How can a small helical protein grip a surface where greasy side chains lie among polar groups and exposed backbone? It has to cover the former without crowding them or leaving the latter short of hydrogen bonds. The target here is proteasome assembly chaperone 4 from Hymenoptera, possibly just one domain of it, and the binder is a 63-residue minibinder that meets it with two helices.

Target sequence: MDRTMAEPKNIDPELVTCSFKCHNILTIVGDIKISCQMIKMKDSYYIWVGDIVDSVMNDLSLALISDYEKVPISTKLMGSAIDSTSINMAARLATKLGKPVYISFNIKADKLSIPAIEKKLSQEISNSLALLEK

Starting binder: SKALEVLYNILTEIIEESKGEDKKFYEPQLNFLRKNAKQFLDGDEETRKEAEKIISIIDKALS

Folding the sequences together gives this model.
Amino acid sequence: MDRTMAEPKNIDPELVTCSFKCHNILTIVGDIKISCQMIKMKDSYYIWVGDIVDSVMNDLSLALISDYEKVPISTKLMGSAIDSTSINMAARLATKLGKPVYISFNIKADKLSIPAIEKKLSQEISNSLALLEK
Amino acid sequence: SKALEVLYNILTEIIEESKGEDKKFYEPQLNFLRKNAKQFLDGDEETRKEAEKIISIIDKALS
């Protein structure tokens, strides 16, 4: 019993992917399981970082780049002004990527652990998004 | 400049870019945005109204 049905072909599945790019990273920093959702938008990036089991959004920062200055302007749109993690991450990533960056950082961790988490995540995010640009 | 304005912009881009695509391809992003928007339902009336609008758009896209 031989069945040859597919007549129209030559569609490469990789070529049919949408032009809108989304990427999710699941990683562990120390003992903390982190989910990172990244969305490439037309003129910016949106990056959400949080616990693997909960999709809360309690923090949001935006970093902008201008043609006249290479130092990003970063501001908190939502959340505590004392928590500077998303501000710093947004500024660092906007500088590296050359586009505005929104960061929502929702990891509850010891204050001594946050700088290491921020640094590792910024490297992983930047590498992932740079590949998506290509 | 509010978080809900950002969520609305992301939602709009996903819906426009996903036209003609298999629904399974964008449903995880829509569900993620829906969960984010739902937490604003406990806010003041204006915030709740914005969140309800976003959720309604998402539910229509998922139906």
């Amino acid at each position: 019993m031989d069945r040859t049905m597919a007549e129209p072909k030559n569609i490469d599945p990789e070529l049919v992917t949408c032009s809108f790019k989304c990427h999710n990273i699941l990683t562990i920093v120390g003992d903390i399981k982190i989910s990172c959702q990244m969305i490439k938008m037309k003129d910016s990036y949106y990056i959400w970082v949080g616990d693997i089991v909960d999709s809360v959004m309690n923090d949001l920062s935006l970093a902008l780049i201008s043609d006249y200055e290479k130092v990003p302007i970063s501001t908190k749109l939502m959340g505590s002004a004392i928590d500077s993690t998303s501000i710093n991450m947004a500024a660092r990533l906007a500088t590296k990527l050359g586009k505005p960056v929104y960061i929502s950082f929702n990891i509850k961790a010891d204050k001594l652990s946050i700088p290491a988490i921020e640094k590792k995540l910024s490297q992983e995010i930047s590498n992932s998004l740079a590949l998506l640009e290509k | 400049s509010k978080a809900l304005e950002v969520l609305y912009n992301i939602l709009t881009e996903i819906i426009e870019e996903s036209k003609g695509e298999d629904k399974k391809f964008y449903e995880p992003q829509l569900n993620f945005l829906r969960k984010n928007a739902k937490q604003f339902l406990d806010g003041d009336e204006e915030t709740r109204k914005e969140a309800e609008k976003i959720i309604s758009i998402i539910d229509k896209a998922l139906s």

Every structure and binding effect below comes from calculation, not experiment. Substitutions are always in the binder, and each mutant is compared with the working design, the best so far.

What do I10→F, E13→Q, Q29→L and K35→Q do together? On helix 1, I10 rests on target M41 and Y46, while E13 touches M41 and hydrogen-bonds to the K42 backbone. On helix 2, Q29 meets target C22 and K35 meets target S55.

Result: Predicted affinity falls sharply, with no reliable binding mode. Phenylalanine may be too bulky at position 10, but no substitution is tested alone.

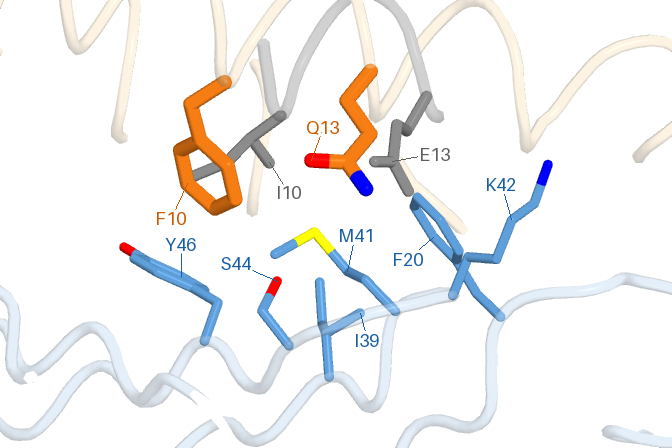
I10→F and E13→Q near target M41, K42 and Y46, with old side chains gray, new ones orange and target residues blue. Each close-up shows one of several predicted models, with close polar atoms joined by dashes; a bond that most other predictions lack is treated as absent in the text.

What happens with V6→K? This helix 1 valine sits against target L60 and Y102.

Result: The substitution is predicted to weaken binding greatly, and the binder finds no settled position. Burying a charge among these hydrophobic side chains is probably costly.

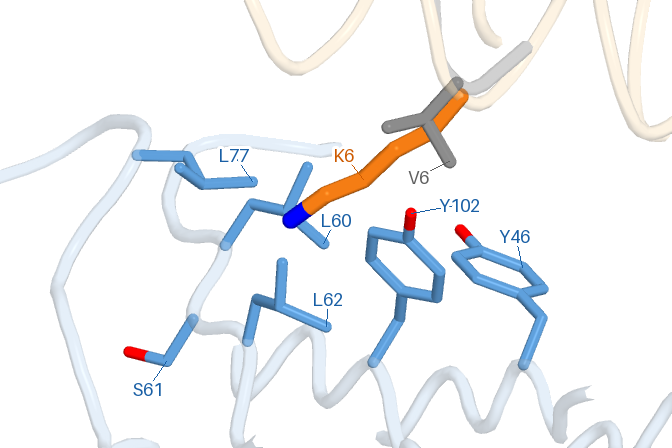
V6→K, overlaid on the earlier pose, beside target Y46, L60 and Y102.

How does E17→R fare? E17, farther along helix 1, only grazes target K42.

Result: Predicted affinity falls, and the placement becomes uncertain. A positive charge may be repelled by the target lysine.

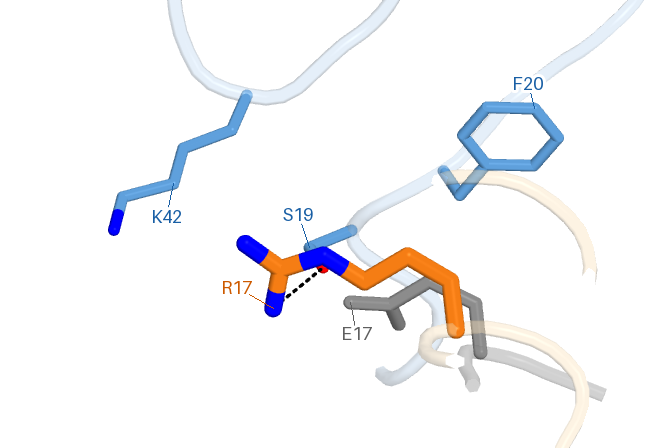
E17→R near target S19, F20 and K42.

What about A3→R, L7→P, E21→Y and Q39→M? A3 touches target M78, L7 touches target M57, and loop residue E21 has no regular partner. Q39 lies against target M57 and hydrogen-bonds to its backbone and to N58.

Result: Modelled binding is far weaker, with no dependable arrangement. Proline could disrupt helix 1, and methionine cannot replace the glutamine's hydrogen bonds. Either might contribute.

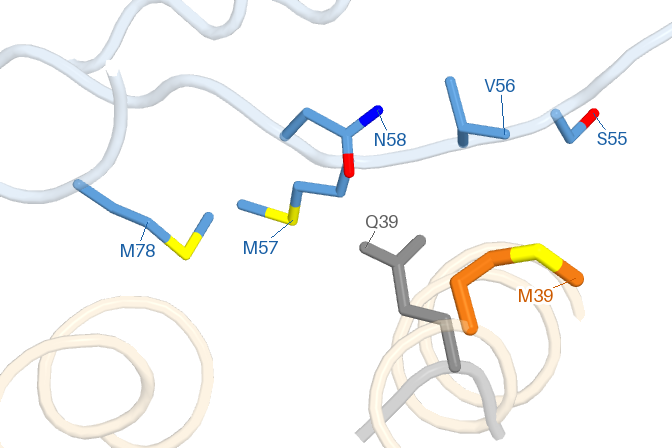
Q39→M beside target M57 and N58.

What follows from N36→L? This helix 2 asparagine hydrogen-bonds to the backbone of target S55 and touches M57.

Result: The substitution is predicted to strengthen binding greatly, and this mutant becomes the working design. L36 nestles against target W48, S55 and V56, while binder V6 gains target Y46 and binder F40 gains target M57. In this design, covering the tryptophan and valine apparently outweighs the lost hydrogen bond.

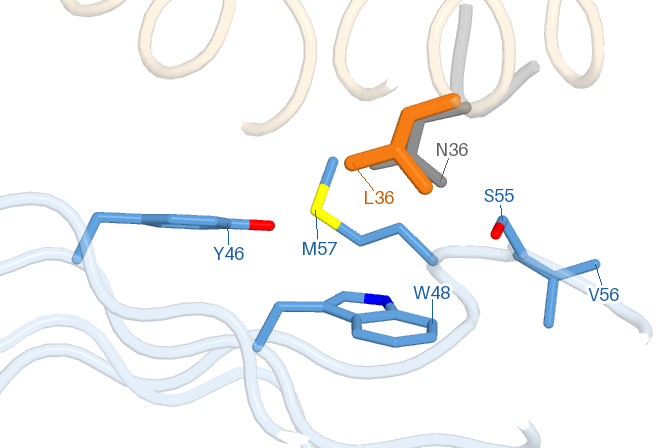
N36→L among target W48, S55, V56 and M57.

How do I10→V, E17→D, F25→Q and Q29→E compare? I10 now contacts target I39, M41 and Y46, and E17 forms a salt bridge with target K21. F25 brushes target V16 and S19, and Q29 touches target C22.

Result: Predicted affinity is essentially unchanged, so the working design stays. V10 and E29 keep the same partners, D17 touches K21 without the salt bridge, and Q25 makes no lasting contact. The bridge and the aromatic ring seem dispensable, unless effects cancel.

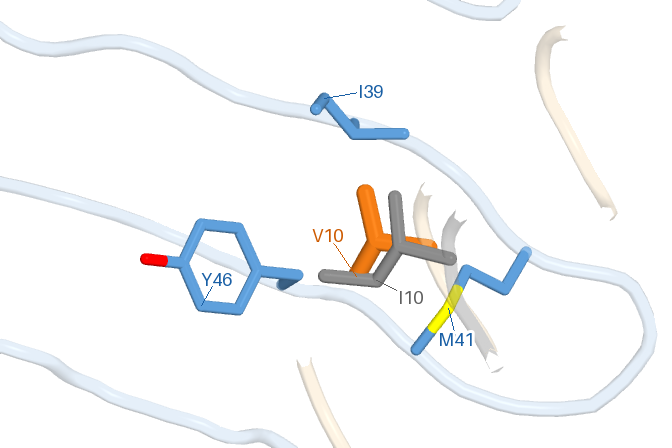
I10→V against target I39, M41 and Y46.

What comes of L7→R, N9→E, E17→M and F32→L? L7 lies on target M57, N9 skims target M41, E17 pairs with target K21, and F32 leans on target Q37 and W48.

Result: Predicted affinity drops steeply, and no convincing complex forms. A charge at position 7, facing methionine, is one plausible cause among the four changes.

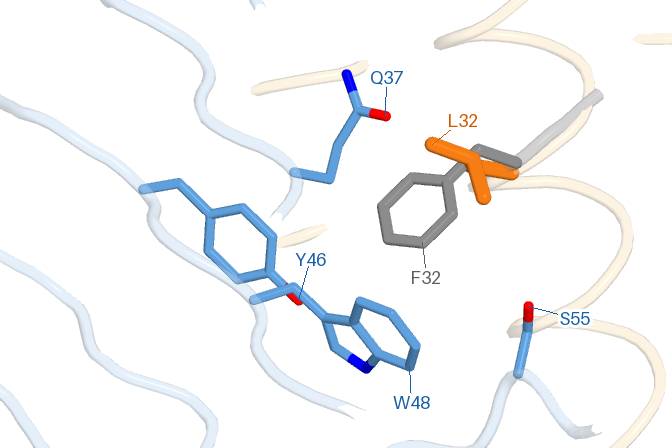
F32→L, overlaid on the earlier pose, near target Q37 and W48.

And A3→G, I10→K, F32→G and Q39→S? A3 lightly contacts target M57, L60 and M78. I10 covers target I39, M41 and Y46, F32 covers target Q37 and W48, and Q39 hydrogen-bonds to target M57 and N58.

Result: The set is predicted to weaken binding severely, leaving the docking unresolved. Glycines can loosen helices, lysine brings charge to a greasy patch, and serine has little reach, so several causes are possible.

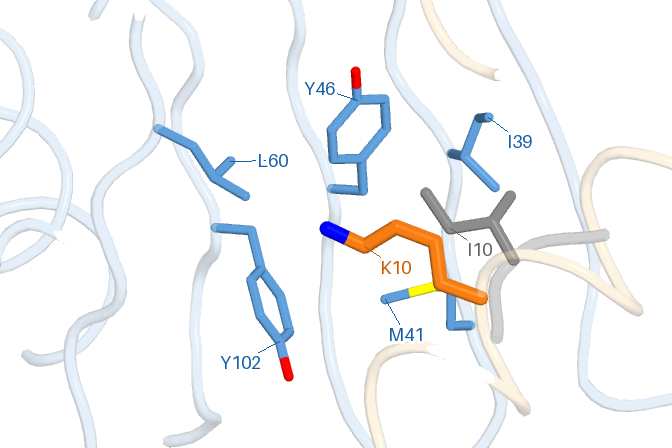
I10→K beside target I39, M41 and Y46.

What is the effect of K2→M, I10→Q, F25→Y and L36→V? K2 just reaches target L77, and F25 just reaches target V16 and S19. I10 sits on target I39, M41 and Y46, and L36 on target W48, S55 and V56.

Result: Computed binding is much weaker, with no trustworthy orientation. A polar side chain at 10, or a shorter one with low helix propensity at 36, could be responsible.

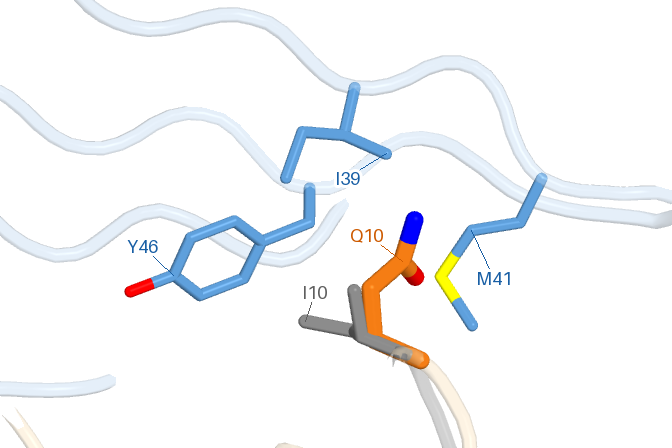
I10→Q, overlaid on the earlier pose, with target I39, M41 and Y46.

What does L36→F do alone? The leucine contacts target W48, S55 and V56.

Result: Predicted affinity falls a long way. F36 keeps those partners and adds target M57, but binder V6 loses target Y46 and binder F40 loses M57. The larger ring may disturb how both helices sit.

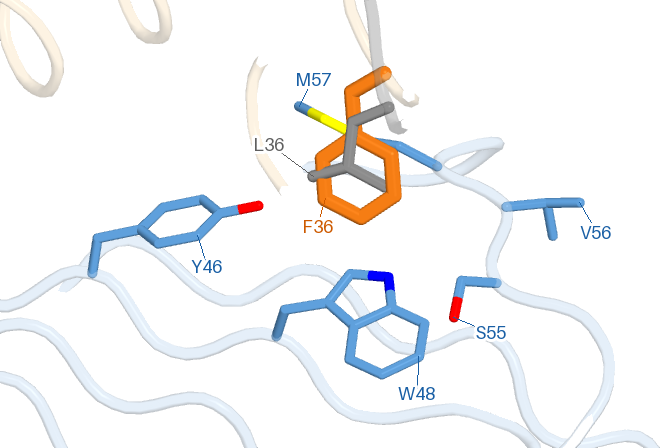
L36→F among target W48, S55, V56 and M57.

How do I10→V, E17→Q, S18→T and F32→L fare? I10 touches target I39, M41 and Y46, E17 pairs with target K21, S18 has no consistent partner, and F32 meets target Q37 and W48.

Result: The combination is predicted to strengthen binding, and all four substitutions enter the working design. Q17 trades the salt bridge for hydrogen bonds to the backbone of target K21 and K40, and both Q17 and T18 touch target F20. V10 keeps M41 and Y46, binder I14 picks up I39, and L32 retains Q37 and W48. Binder L36 gains target M57, while binder E13 and F40 lose target K42 and M57, respectively. The new anchoring around F20 may explain the gain, though no substitution can take sole credit.

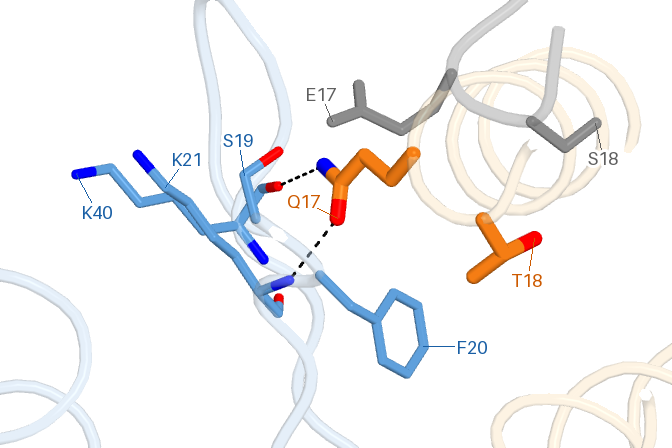
E17→Q and S18→T beside target F20, K21 and K40.

What happens with T18→V, Q29→M, L32→W and L36→R? T18 touches target F20, and Q29 touches F20, C22 and Q37. L32 rests on target Q37 and W48, and L36 on W48, S55, V56 and M57.

Result: Predicted affinity falls markedly, and the binder shifts. V18 loses contact, and M29 meets target Q37 and I39. W32 spreads over target Y46, W48, S55 and M57, while R36 leaves W48, and both hydrogen-bond to the S55 backbone. These larger side chains may displace helix 2.

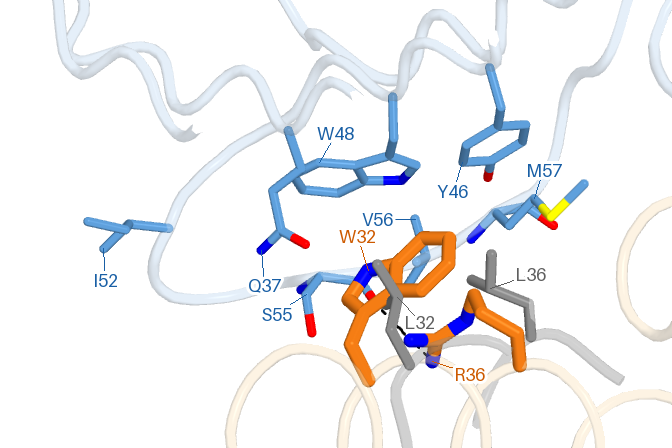
L32→W and L36→R near target W48, S55 and M57.

How about V6→Y? The valine sits among target Y46, L60 and Y102.

Result: Tyrosine is predicted to weaken binding substantially. It keeps those partners, adds target M57 and hydrogen-bonds to the target's I47 backbone, while binder N9 gains Y46. The extra contacts do not explain the loss, though the ring may crowd a space sized for valine.

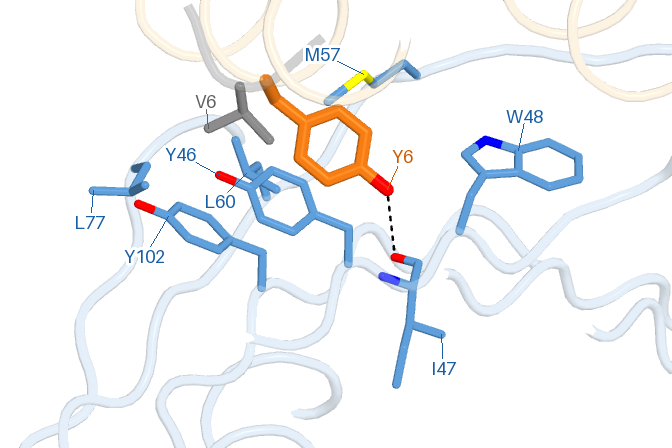
V6→Y among target Y46, I47, L60 and Y102.

What do L7→K, E13→D, I14→E and Q17→E produce? L7 contacts target M57, E13 contacts target M41, and I14 contacts target F20 and I39. Q17 touches F20 and hydrogen-bonds to the backbone of target K21 and K40.

Result: Predicted affinity plunges, and the model cannot place the binder with confidence. Charging the hydrophobic positions 7 and 14 is a likely, though unisolated, cause.

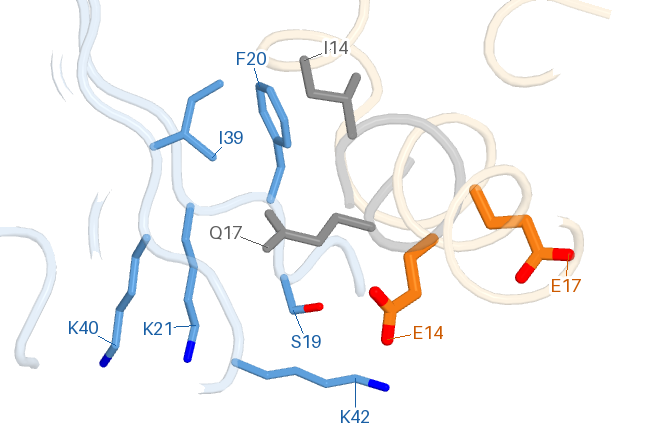
Q17→E and I14→E, overlaid on the earlier pose, near target F20, K21, I39 and K40.

What follows from E13→V, Q17→W, Q29→M and K35→L? E13 touches target M41, and Q29 touches target F20, C22 and Q37. Q17 hydrogen-bonds to the target backbone at K21 and K40, and K35 does so at I52.

Result: Binding is expected to be far weaker, and no clear binding mode emerges. Replacing four polar side chains with hydrophobic ones probably sacrifices those backbone bonds.

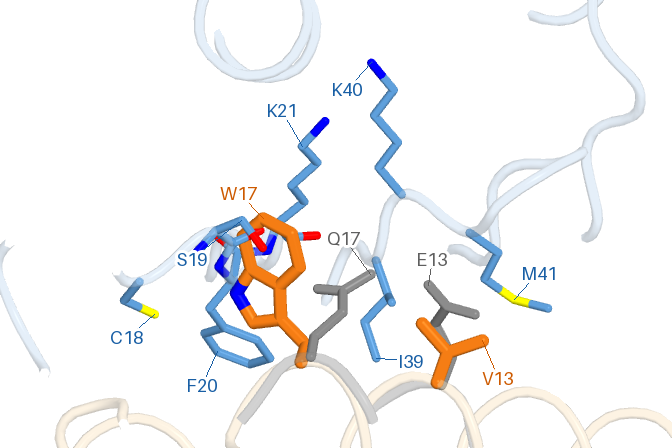
Q17→W and E13→V, overlaid on the earlier pose, near target K21, K40 and M41.

What does L36→N, restoring the original residue, do? L36 covers target W48, S55, V56 and M57.

Result: Predicted affinity holds about level, and the working design keeps leucine. N36 touches only M57, while binder Q39 gains target V56 and loses its hydrogen bond to N58. Leucine's earlier advantage seems to depend on context, and the four substitutions adopted since may compensate for its removal.

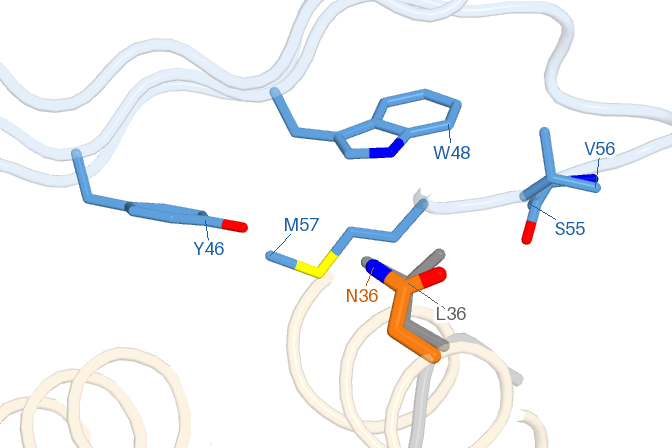
L36→N beside target W48, S55, V56 and M57.

What happens with V10→Y? The valine lies against target M41 and Y46.

Result: Predicted affinity falls heavily, with no credible docked structure. Tyrosine probably overfills the space, consistent with the earlier mutant carrying phenylalanine here.

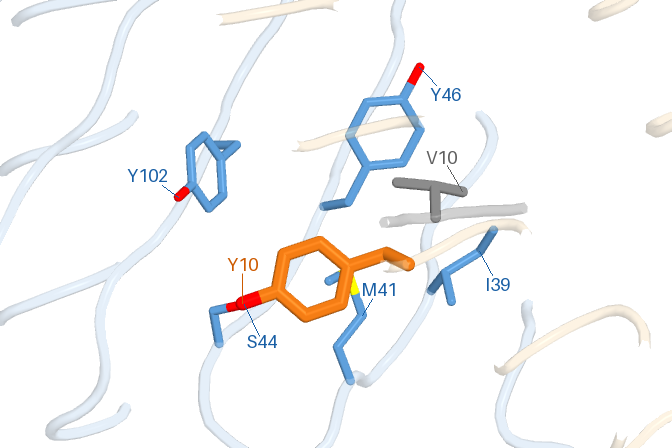
V10→Y, overlaid on the earlier pose, beside target M41 and Y46.

The best design overall carries I10→V, E17→Q, S18→T, F32→L and N36→L. It is predicted to bind far more strongly than the starting binder, through a confidently modelled interface.

Final binder: SKALEVLYNVLTEIIEQTKGEDKKFYEPQLNLLRKLAKQFLDGDEETRKEAEKIISIIDKALS

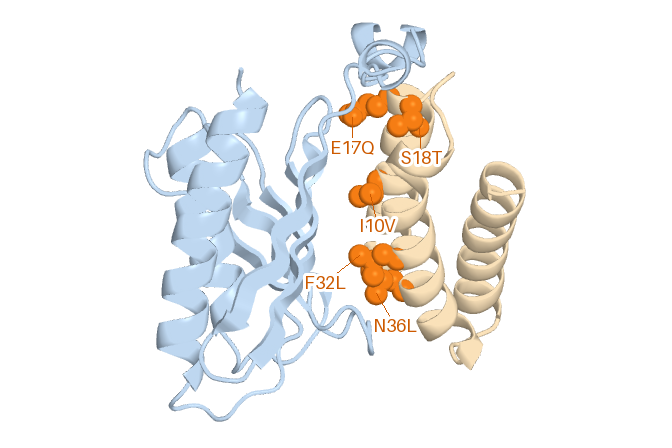
The final complex, target pale blue and binder pale orange, with changed side chains as orange spheres.

For this target, the predictions favor modest aliphatic side chains at the core. On helix 1, that means valine at 6 against target Y46, L60 and Y102, and valine or isoleucine at 10 against M41 and Y46. Binder L7 and I14 cover target M57 and F20/I39, respectively. On helix 2, leucines at 32 and 36 suit target W48, although asparagine at 36 does about as well in the final setting, and binder F40 covers target M78.

Around that core, the predictions favor polar side chains that reach the target's backbone: binder Q17 to K21 and K40, K35 to I52, and Q39 to M57. Binder T18 and Q29 add contacts with target F20. None of these residues is shown to help on its own.

The clearest things to avoid are aromatic rings at binder positions 6, 10 and 36, lysine at 6 and arginine at 17. Charges at 7, 10 and 14 also look unfavorable, though they appear only in combinations. Extra contacts alone do not raise predicted affinity, and fit seems to matter more.